Client: I have a 125-residue nanobody designed against a bacterial bifunctional deaminase-reductase C-terminal domain-containing protein.

The target is: MTRTGSGPLSPDELADWYAEPADLGEGTWVRASFITSLDGRVTGPDGRSGSLNAGSEGDAAVFAHLREWADVVVVGAGTVIEEEYTPLPGVALAVVTRGEVLPPTLAHTEPDAGGPETGEVVLVGGKGELTAAQIRAALVERGWRRIVVEGGPHLLDTWLREGLLDELCLTVRPVLAGGGGPLLVGRDVELDRLAGEATHLLTWGGDVLLRTRLR

The starting design is: QVQLQESGGGLVQAGGSLRLSCTTSGFTSSDYRLSWFRQAPGEEREFVGAIDWSDGDTDYADSVKGRFTISRDNAKNTFYLQMNSLKTEDTAVYYCAAARLTVIGGVYFLTKFYWGQGTQVTVSS

A model of the two together, with the target as the first chain:
Amino acid sequence: MTRTGSGPLSPDELADWYAEPADLGEGTWVRASFITSLDGRVTGPDGRSGSLNAGSEGDAAVFAHLREWADVVVVGAGTVIEEEYTPLPGVALAVVTRGEVLPPTLAHTEPDAGGPETGEVVLVGGKGELTAAQIRAALVERGWRRIVVEGGPHLLDTWLREGLLDELCLTVRPVLAGGGGPLLVGRDVELDRLAGEATHLLTWGGDVLLRTRLR
Amino acid sequence: QVQLQESGGGLVQAGGSLRLSCTTSGFTSSDYRLSWFRQAPGEEREFVGAIDWSDGDTDYADSVKGRFTISRDNAKNTFYLQMNSLKTEDTAVYYCAAARLTVIGGVYFLTKFYWGQGTQVTVSS
């Protein structure tokens, strides 16, 4: 049944509301966290998520909580470049790349840069385009079972098409963005009517935060 | 422990050829992938190509495919970038790099990048 409530949530409340399944044990759990406008856009008019997510304290809190939960954050190299990712405190960063593109913010990073609290950075590549199944299996073999997919949109589409996203945490801003910006799911992505179960609905500062189990 | 030193840079006319060398030391394992990168002034460092130390398998950026070839000489602990049909756009500082490679089900994990000092290649028209 769908749990309902309102924020702000304390850190302990966030951990409770966003807990992995109680029966997971040592199993793998793959989550994504995204923010959209009411009409499903994932960026503002300038093509950046910043214009959409500014002022959403609930989205920021969930985003930070999921990184604290994760063993590894998975992100495409293009998004690392565009959003200027640096090594993350306390969590590994797996950068999915074609042809070993090395993002500038990571080009001079030593394995333990930023001290003992900074997580490992790995480039993840292969011969040609990787499937989400290949990526997931390799991460699990590395001992990383708590996986957060942060984007970009092409990486998310891959996980959705292969049915490998266990849950989607979605913040909906009560704005209509319009325009030609990217949607949460790309127009050319064919899904076989992927249906999920909303596990919770939360209001926070005027935003709606959904947690949806897809598997 | 891993050390890399490039050599062979210089000035060459468009359409010409040049071979870069990267001498390596500190490799006690076949778990490394060797790469060439380049960086033009004011630009970010760009992947050129790579070779797996263990099996010699190669990969190239689209911009250099068919013109550049990477090879290795394990007896000399050296790998090479053969650059043919050079264009003015190939002008850059070329760096060799080594990264710890782990392969799981066809997925490459690359960590612990080691870099050479770079060698200048200038292609004149």
């Amino acid at each position: 049944m769908t749990r309902t409530g309102s924020g702000p949530l304390s850190p302990d409340e966030l951990a409770d509301w966003y807990a992995e399944p109680a029966d997971l044990g040592e199993g793998t759990w793959v989550r994504a966290s995204f923010i959209t406008s009411l009409d499903g856009r994932v960026t503002g008019p300038d093509g950046r998520s910043g214009s959409l997510n500014a002022g959403s304290e609930g989205d920021a809190a969930v985003f930070a909580h999921l990184r604290e939960w994760a063993d590894v954050v998975v992100v495409g190299a293009g998004t690392v470049i565009e959003e200027e990712y640096t090594p993350l405190p306390g969590v590994a960063l797996a950068v999915v790349t074609r042809g070993e593109v090395l993002p500038p913010t990571l080009a001079h990073t030593e394995p333990d840069a930023g001290g003992p609290e900074t997580g490992e950075v790995v480039l993840v590549g292969g011969k040609g385009e990787l499937t989400a199944a290949q990526i997931r299996a390799a991460l699990v073999e590395r001992g990383w079972r708590r996986i957060v997919v942060e984007g970009g949109p092409h990486l998310l589409d891959t996980w959705l098409r292969e049915g490998l996203l266990d849950e989607l945490c979605l913040t909906v801003r009560p704005v209509l963005a319009g325009g030609g910006g990217p949607l949460l799911v790309g127009r050319d992505v064919e899904l076989d009517r992927l249906a999920g179960e909303a596990t919770h609905l939360l209001t926070w500062g005027g935003d709606v935060l959904l947690r949806t189990r897809l598997r | 422990q891993v050390q890399l030193q490039e050599s062979g840079g210089g000035l060459v006319q468009a359409g010409g050829s040049l071979r870069l060398s990267c001498t390596t030391s500190g490799f006690t394992s076949s778990d490394y992938r060797l790469s060439w990168f380049r960086q033009a002034p004011g630009e970010e460092r760009e992947f050129v190509g790579a070779i797996d130390w263990s099996d010699g398998d190669t990969d190239y950026a689209d911009s250099v495919k068919g013109r550049f070839t990477i090879s290795r000489d394990n007896a000399k602990n050296t790998f090479y970038l053969q650059m043919n049909s050079l264009k003015t756009e190939d002008t850059a500082v070329y760096y060799c790099a080594a990264a710890r490679l782990t392969v799981i089900g066809g997925v490459y994990f690359l960590t612990k990048f080691y870099w050479g000092q770079g060698t200048q290649v200038t292609v004149s028209s």

How does it sit?

Consultant: Mainly through CDR3. Numbering sequentially along each chain, binder Y108 and L110 make backbone hydrogen bonds with G125 and L123 on a target strand. Binder I104, V107 and F109 lean on the target helix around A138, while binder F113 and W115 cover target L123 and L102. Binder R33 and D57 form salt bridges with target E100 and K127. All structures and binding effects here are computed rather than measured, so they may be mistaken.

Client: With that as the reference, is binding enhanced by the mutation Y108→R?

Consultant: Yes, it is predicted to be enhanced, and this candidate becomes the reference. Arginine keeps the backbone bond to target G125 but gives up the ring's contact with G125 and G126. It sits near target K127, a like charge, yet binder D59 gains a salt bridge to that lysine, which may outweigh the repulsion.

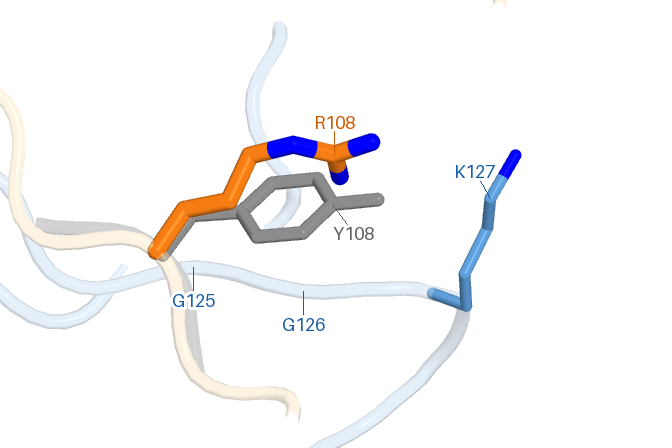
Y108→R beside target G125, G126 and K127, with the old side chain gray, the new one orange and target residues blue. Here and below, any dashes link polar atoms that lie close in one sampled model; the text counts only contacts that most of the models share.

Client: Consider F113→W. Does it raise, lower or preserve binding?

Consultant: It preserves predicted binding, and the reference stays. Either ring at this CDR3 position lies against target L102 and L123, so the larger one seems to add nothing useful.

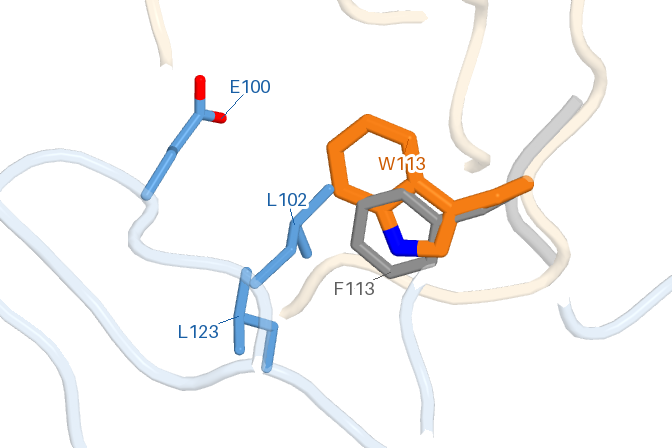
F113→W with target E100, L102 and L123.

Client: Would you expect V107→W to help the binder engage the target?

Consultant: No, I would expect it to hinder engagement severely. The CDR3 valine nestles among target L130, Q134 and A138. With tryptophan the binder cannot be placed reliably, perhaps because the side chain is too bulky for that space.

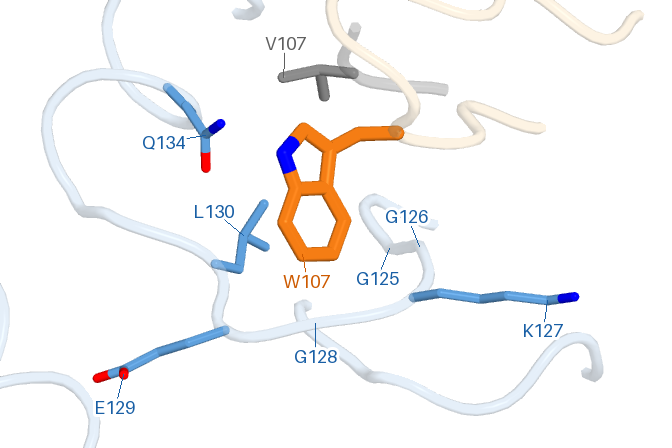
V107→W near target G125, L130 and Q134.

Client: What would you expect from V107→M?

Consultant: Expect much weaker binding. Methionine still meets target L130 and Q134 but trades A138 for I135, and binder D59 ends up near the like-charged target E100. Being hydrophobic is apparently not enough here; valine's short, branched shape may matter too.

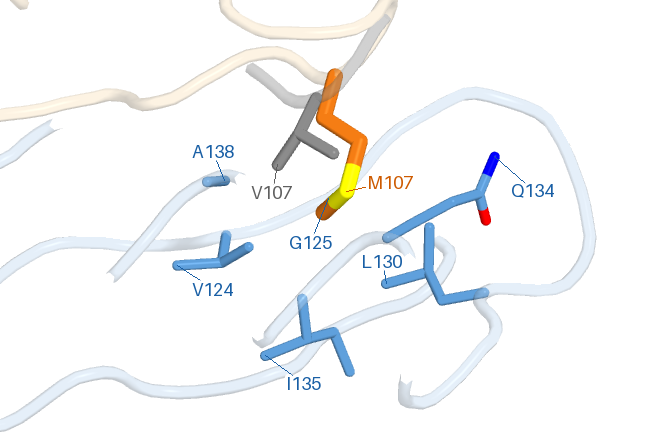
V107→M among target L130, Q134, I135 and A138.

Client: How does K112→R change affinity?

Consultant: It leaves predicted affinity about unchanged, so lysine stays. This CDR3 residue rests against target P111, which arginine only grazes. Both are positively charged, and the difference in contact seems to matter little.

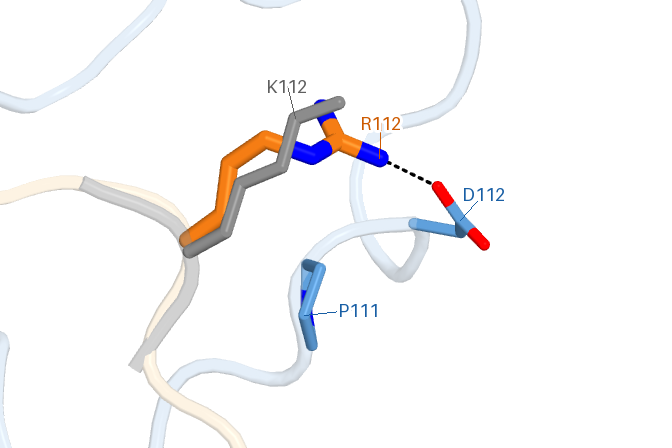
K112→R beside target P111 and D112.

Client: Does the I104→K/F113→L candidate lose affinity?

Consultant: Yes, a large loss is predicted. In the reference, binder I104 contacts target A138 and E141, and binder F113 covers target L102 and L123. With both CDR3 mutations, no dependable arrangement emerges. Putting a charge on a hydrophobic contact or removing a ring could each be costly, but their effects cannot be separated.

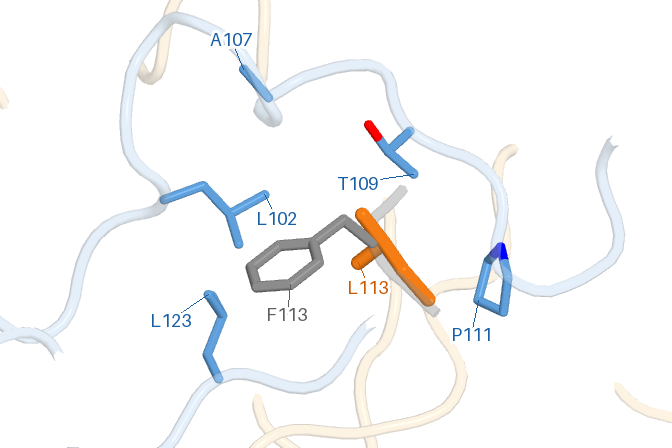
F113→L with target L102, P111 and L123.

Client: Is binding enhanced by T58→Y/Y114→L?

Consultant: No, it is predicted to be diminished. Binder T58 in CDR2 brushes target K127, and binder Y114 in CDR3 lies against target P111; neither replacement holds a lasting contact. Binder F47 also loses target E100, while binder D59 and R108 part from target K127. That broken D59 salt bridge may contribute, though neither mutation can be singled out.

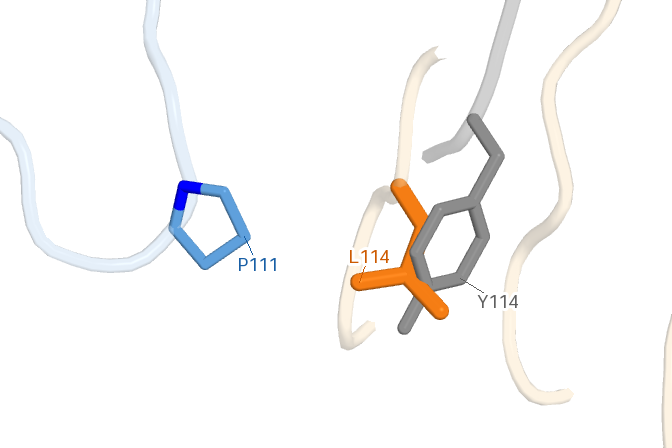
Y114→L near target P111.

Client: Consider Y114→F alone. Does it raise, lower or preserve binding?

Consultant: It preserves modelled binding, and the reference keeps tyrosine. Removing the hydroxyl leaves both this ring and binder K112 without steady contact with target P111, which suggests that this loop contributes little.

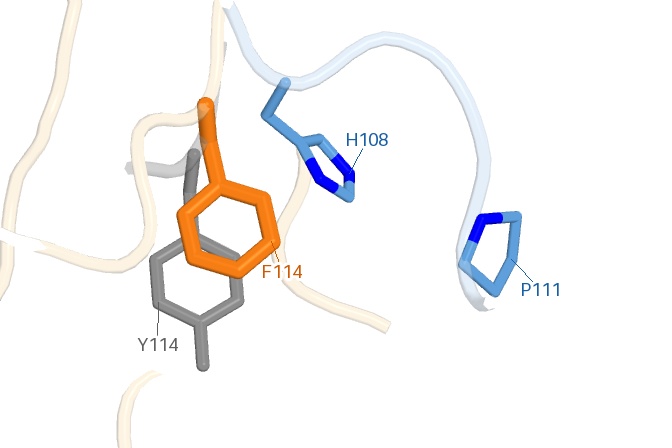
Y114→F with target H108 and P111.

Client: Would you expect R108→L/F113→Y to help engagement?

Consultant: No, it is expected to hinder it greatly. The reference has binder R108 bonded to the backbone of target G125, and binder F113 against target L102 and L123. This candidate has no trustworthy placement. Losing arginine or bringing a hydroxyl to those leucines might be responsible, but there are no new contacts to judge from.

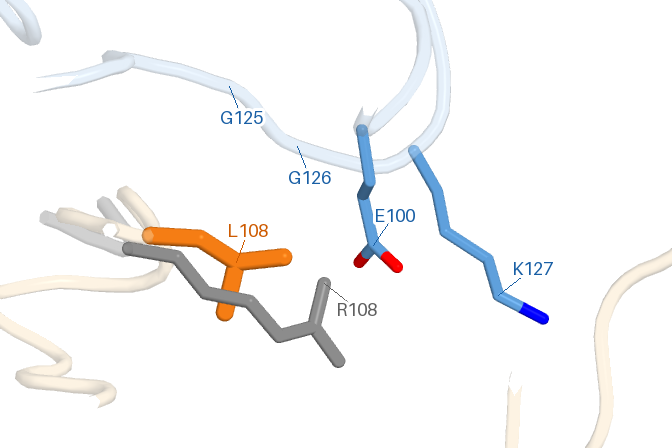
R108→L beside target E100, G125, G126 and K127.

Client: What would you expect if F109→L were applied?

Consultant: Expect stronger binding, probably, and it joins Y108→R in the reference. This CDR3 side chain sits between the target's strand and helix. Leucine keeps target V122, V124, A138 and R142 but no longer reaches L139, and binder K112 leaves target P111. Those losses do not explain the gain; a smaller, more flexible side chain may simply fit more easily.

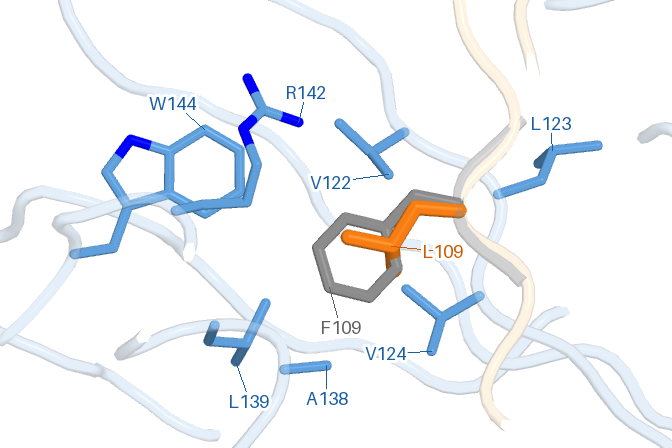
F109→L among target V122, V124, A138, L139 and R142.

Client: How does R108→G/L109→I change affinity?

Consultant: It lowers predicted affinity sharply. Glycine retains the backbone bond to target G125, but isoleucine loses target V124. Binder F47, D59 and T111 also lose target E100, K127 and E120, respectively. Glycine might loosen the paired backbone, or isoleucine's earlier branch might fit poorly; either could be the cause.

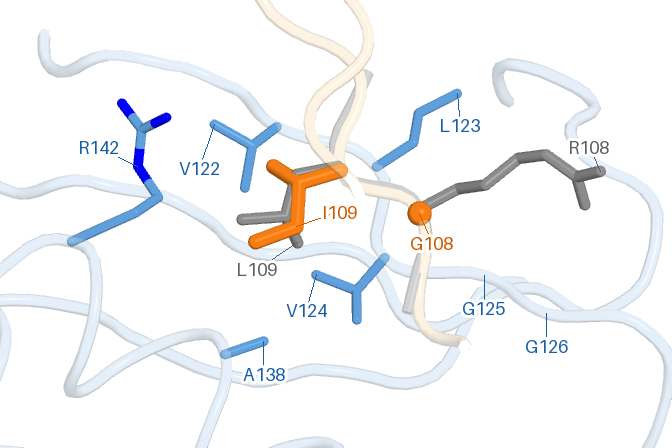
R108→G/L109→I with target V122, V124, G125, A138 and R142.

Client: Does the R108→Y candidate, which restores the original residue, lose affinity?

Consultant: Yes, predicted affinity falls, so arginine stays. Tyrosine keeps the backbone bond, touches target G126 and removes the like-charge pairing, but the salt bridge from binder D59 to target K127 disappears. That bridge accompanies the swap in both directions, suggesting that arginine helps indirectly.

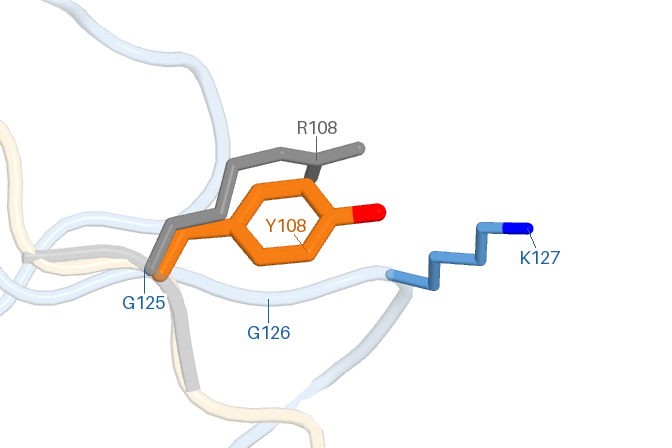
R108→Y beside target G125, G126 and K127.

Client: Is binding enhanced by V107→S?

Consultant: No, it is predicted to be greatly diminished. Valine's seat among target L130, Q134 and A138 gives way to an uncertain placement of the binder. Serine is probably too small and polar to fill it. Together with tryptophan and methionine, this points to a need for both the size and the hydrophobicity of valine.

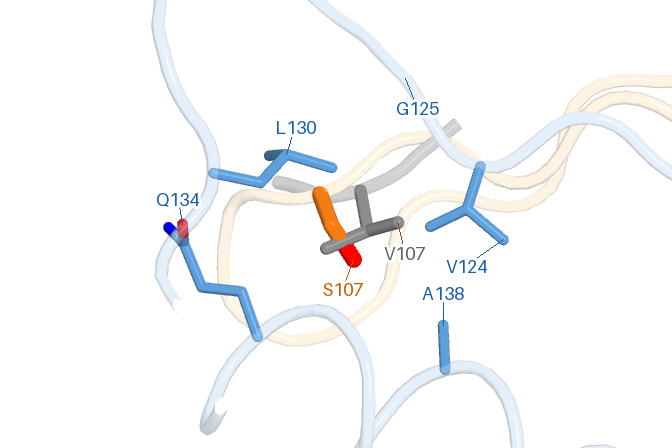
V107→S among target L130, Q134 and A138.

Client: Consider D52→N/T102→E. Does it raise, lower or preserve binding?

Consultant: It raises predicted binding, and both mutations enter the reference. Binder position 52 in CDR2 has no stable target contact before or after. Nor does T102 in CDR3, but glutamate there forms a salt bridge with R142 on the target helix. Binder R108 and K112 also pick up target G126 and P111. The new charge pair is a plausible cause, though neither mutation is assessed alone.

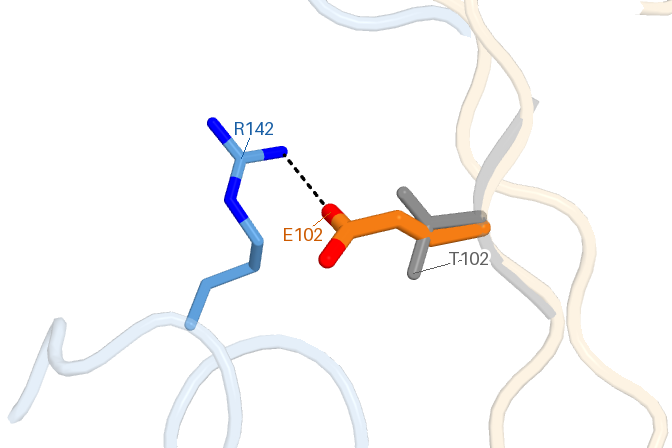
T102→E with target R142.

Client: Would you expect G106→S to help engagement?

Consultant: No, modelled engagement seems unaffected, and glycine stays. This CDR3 glycine skims target G125 and G126. Serine adds a hydrogen bond to target Q134, while binder K112 loses target P111. A new hydrogen bond often just replaces one with water, which may be the case here.

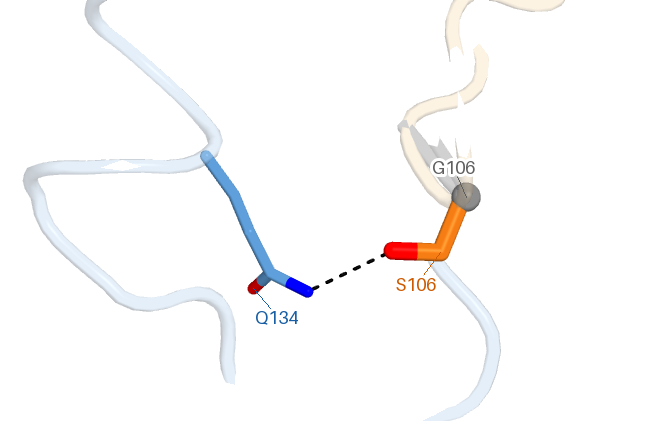
G106→S with target Q134.

Client: What would you expect from W53→R?

Consultant: Expect roughly unchanged binding, with the reference staying as it is. Neither residue at this CDR2 position keeps in touch with the target, which probably explains why so drastic a chemical change matters so little.

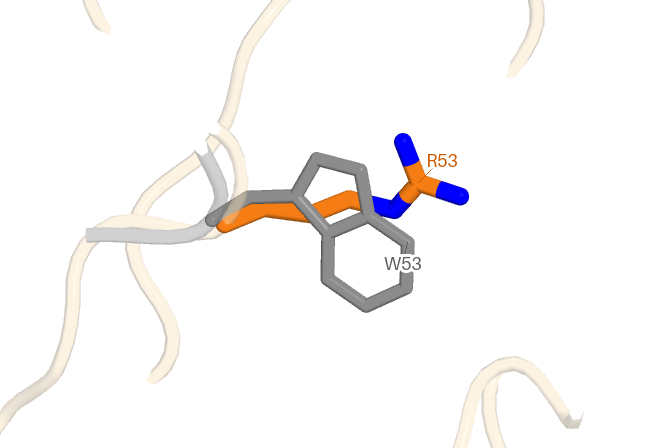
W53→R, with no target residue close enough to draw.

Client: How does L109→Y change affinity?

Consultant: It lowers computed affinity by a wide margin. Tyrosine keeps leucine's partners, reaches target L139 and hydrogen-bonds to the backbone of target A138 and L139, while binder K112 loses target P111. The added contacts do not explain the drop. Possibly the ring crowds the site, or burying its hydroxyl costs more than those bonds repay.

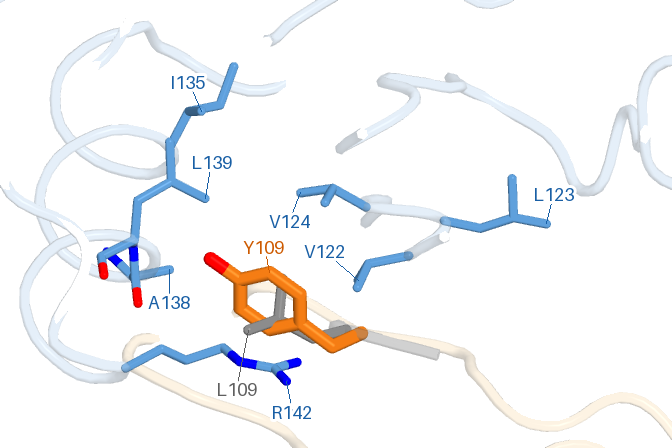
L109→Y among target V122, V124, A138, L139 and R142.

Client: Which design comes out best overall?

Consultant: The one carrying D52→N/T102→E/Y108→R/F109→L. It is predicted to bind far better than the start, and its interface is modelled with confidence.

Its sequence is: QVQLQESGGGLVQAGGSLRLSCTTSGFTSSDYRLSWFRQAPGEEREFVGAINWSDGDTDYADSVKGRFTISRDNAKNTFYLQMNSLKTEDTAVYYCAAARLEVIGGVRLLTKFYWGQGTQVTVSS

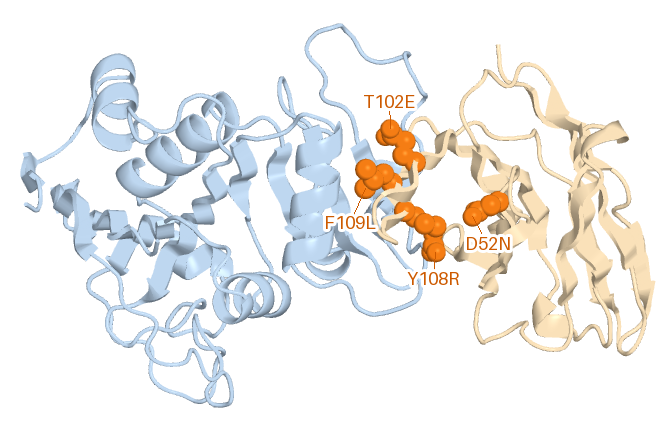
The final complex, with the target pale blue, the binder pale orange and side chains that differ from the start as orange spheres.

Client: So what does this target want from a binder?

Consultant: The predictions favor a CDR3 that pairs its backbone at 108 and 110 with target G125 and L123, and sets compact hydrophobic side chains against the neighboring helix. That means valine at binder 107 and leucine at 109. At binder 113, phenylalanine or tryptophan serves about equally against the target's leucines.

Around that core, they favor complementary charges: binder R33 with target E100, binder D57 and D59 with target K127, and binder E102, introduced together with N52, with target R142. Arginine is preferred to tyrosine at binder 108, possibly because it supports the D59 bridge. Binder 53, 106, 112 and 114 accept the single mutations tried, with no clear gain.

They disfavor larger or polar residues at binder 107 and tyrosine at 109, along with the pairs I104→K/F113→L, T58→Y/Y114→L, R108→L/F113→Y and R108→G/L109→I. In the core, the predictions appear to reward a comfortable fit more than extra contacts.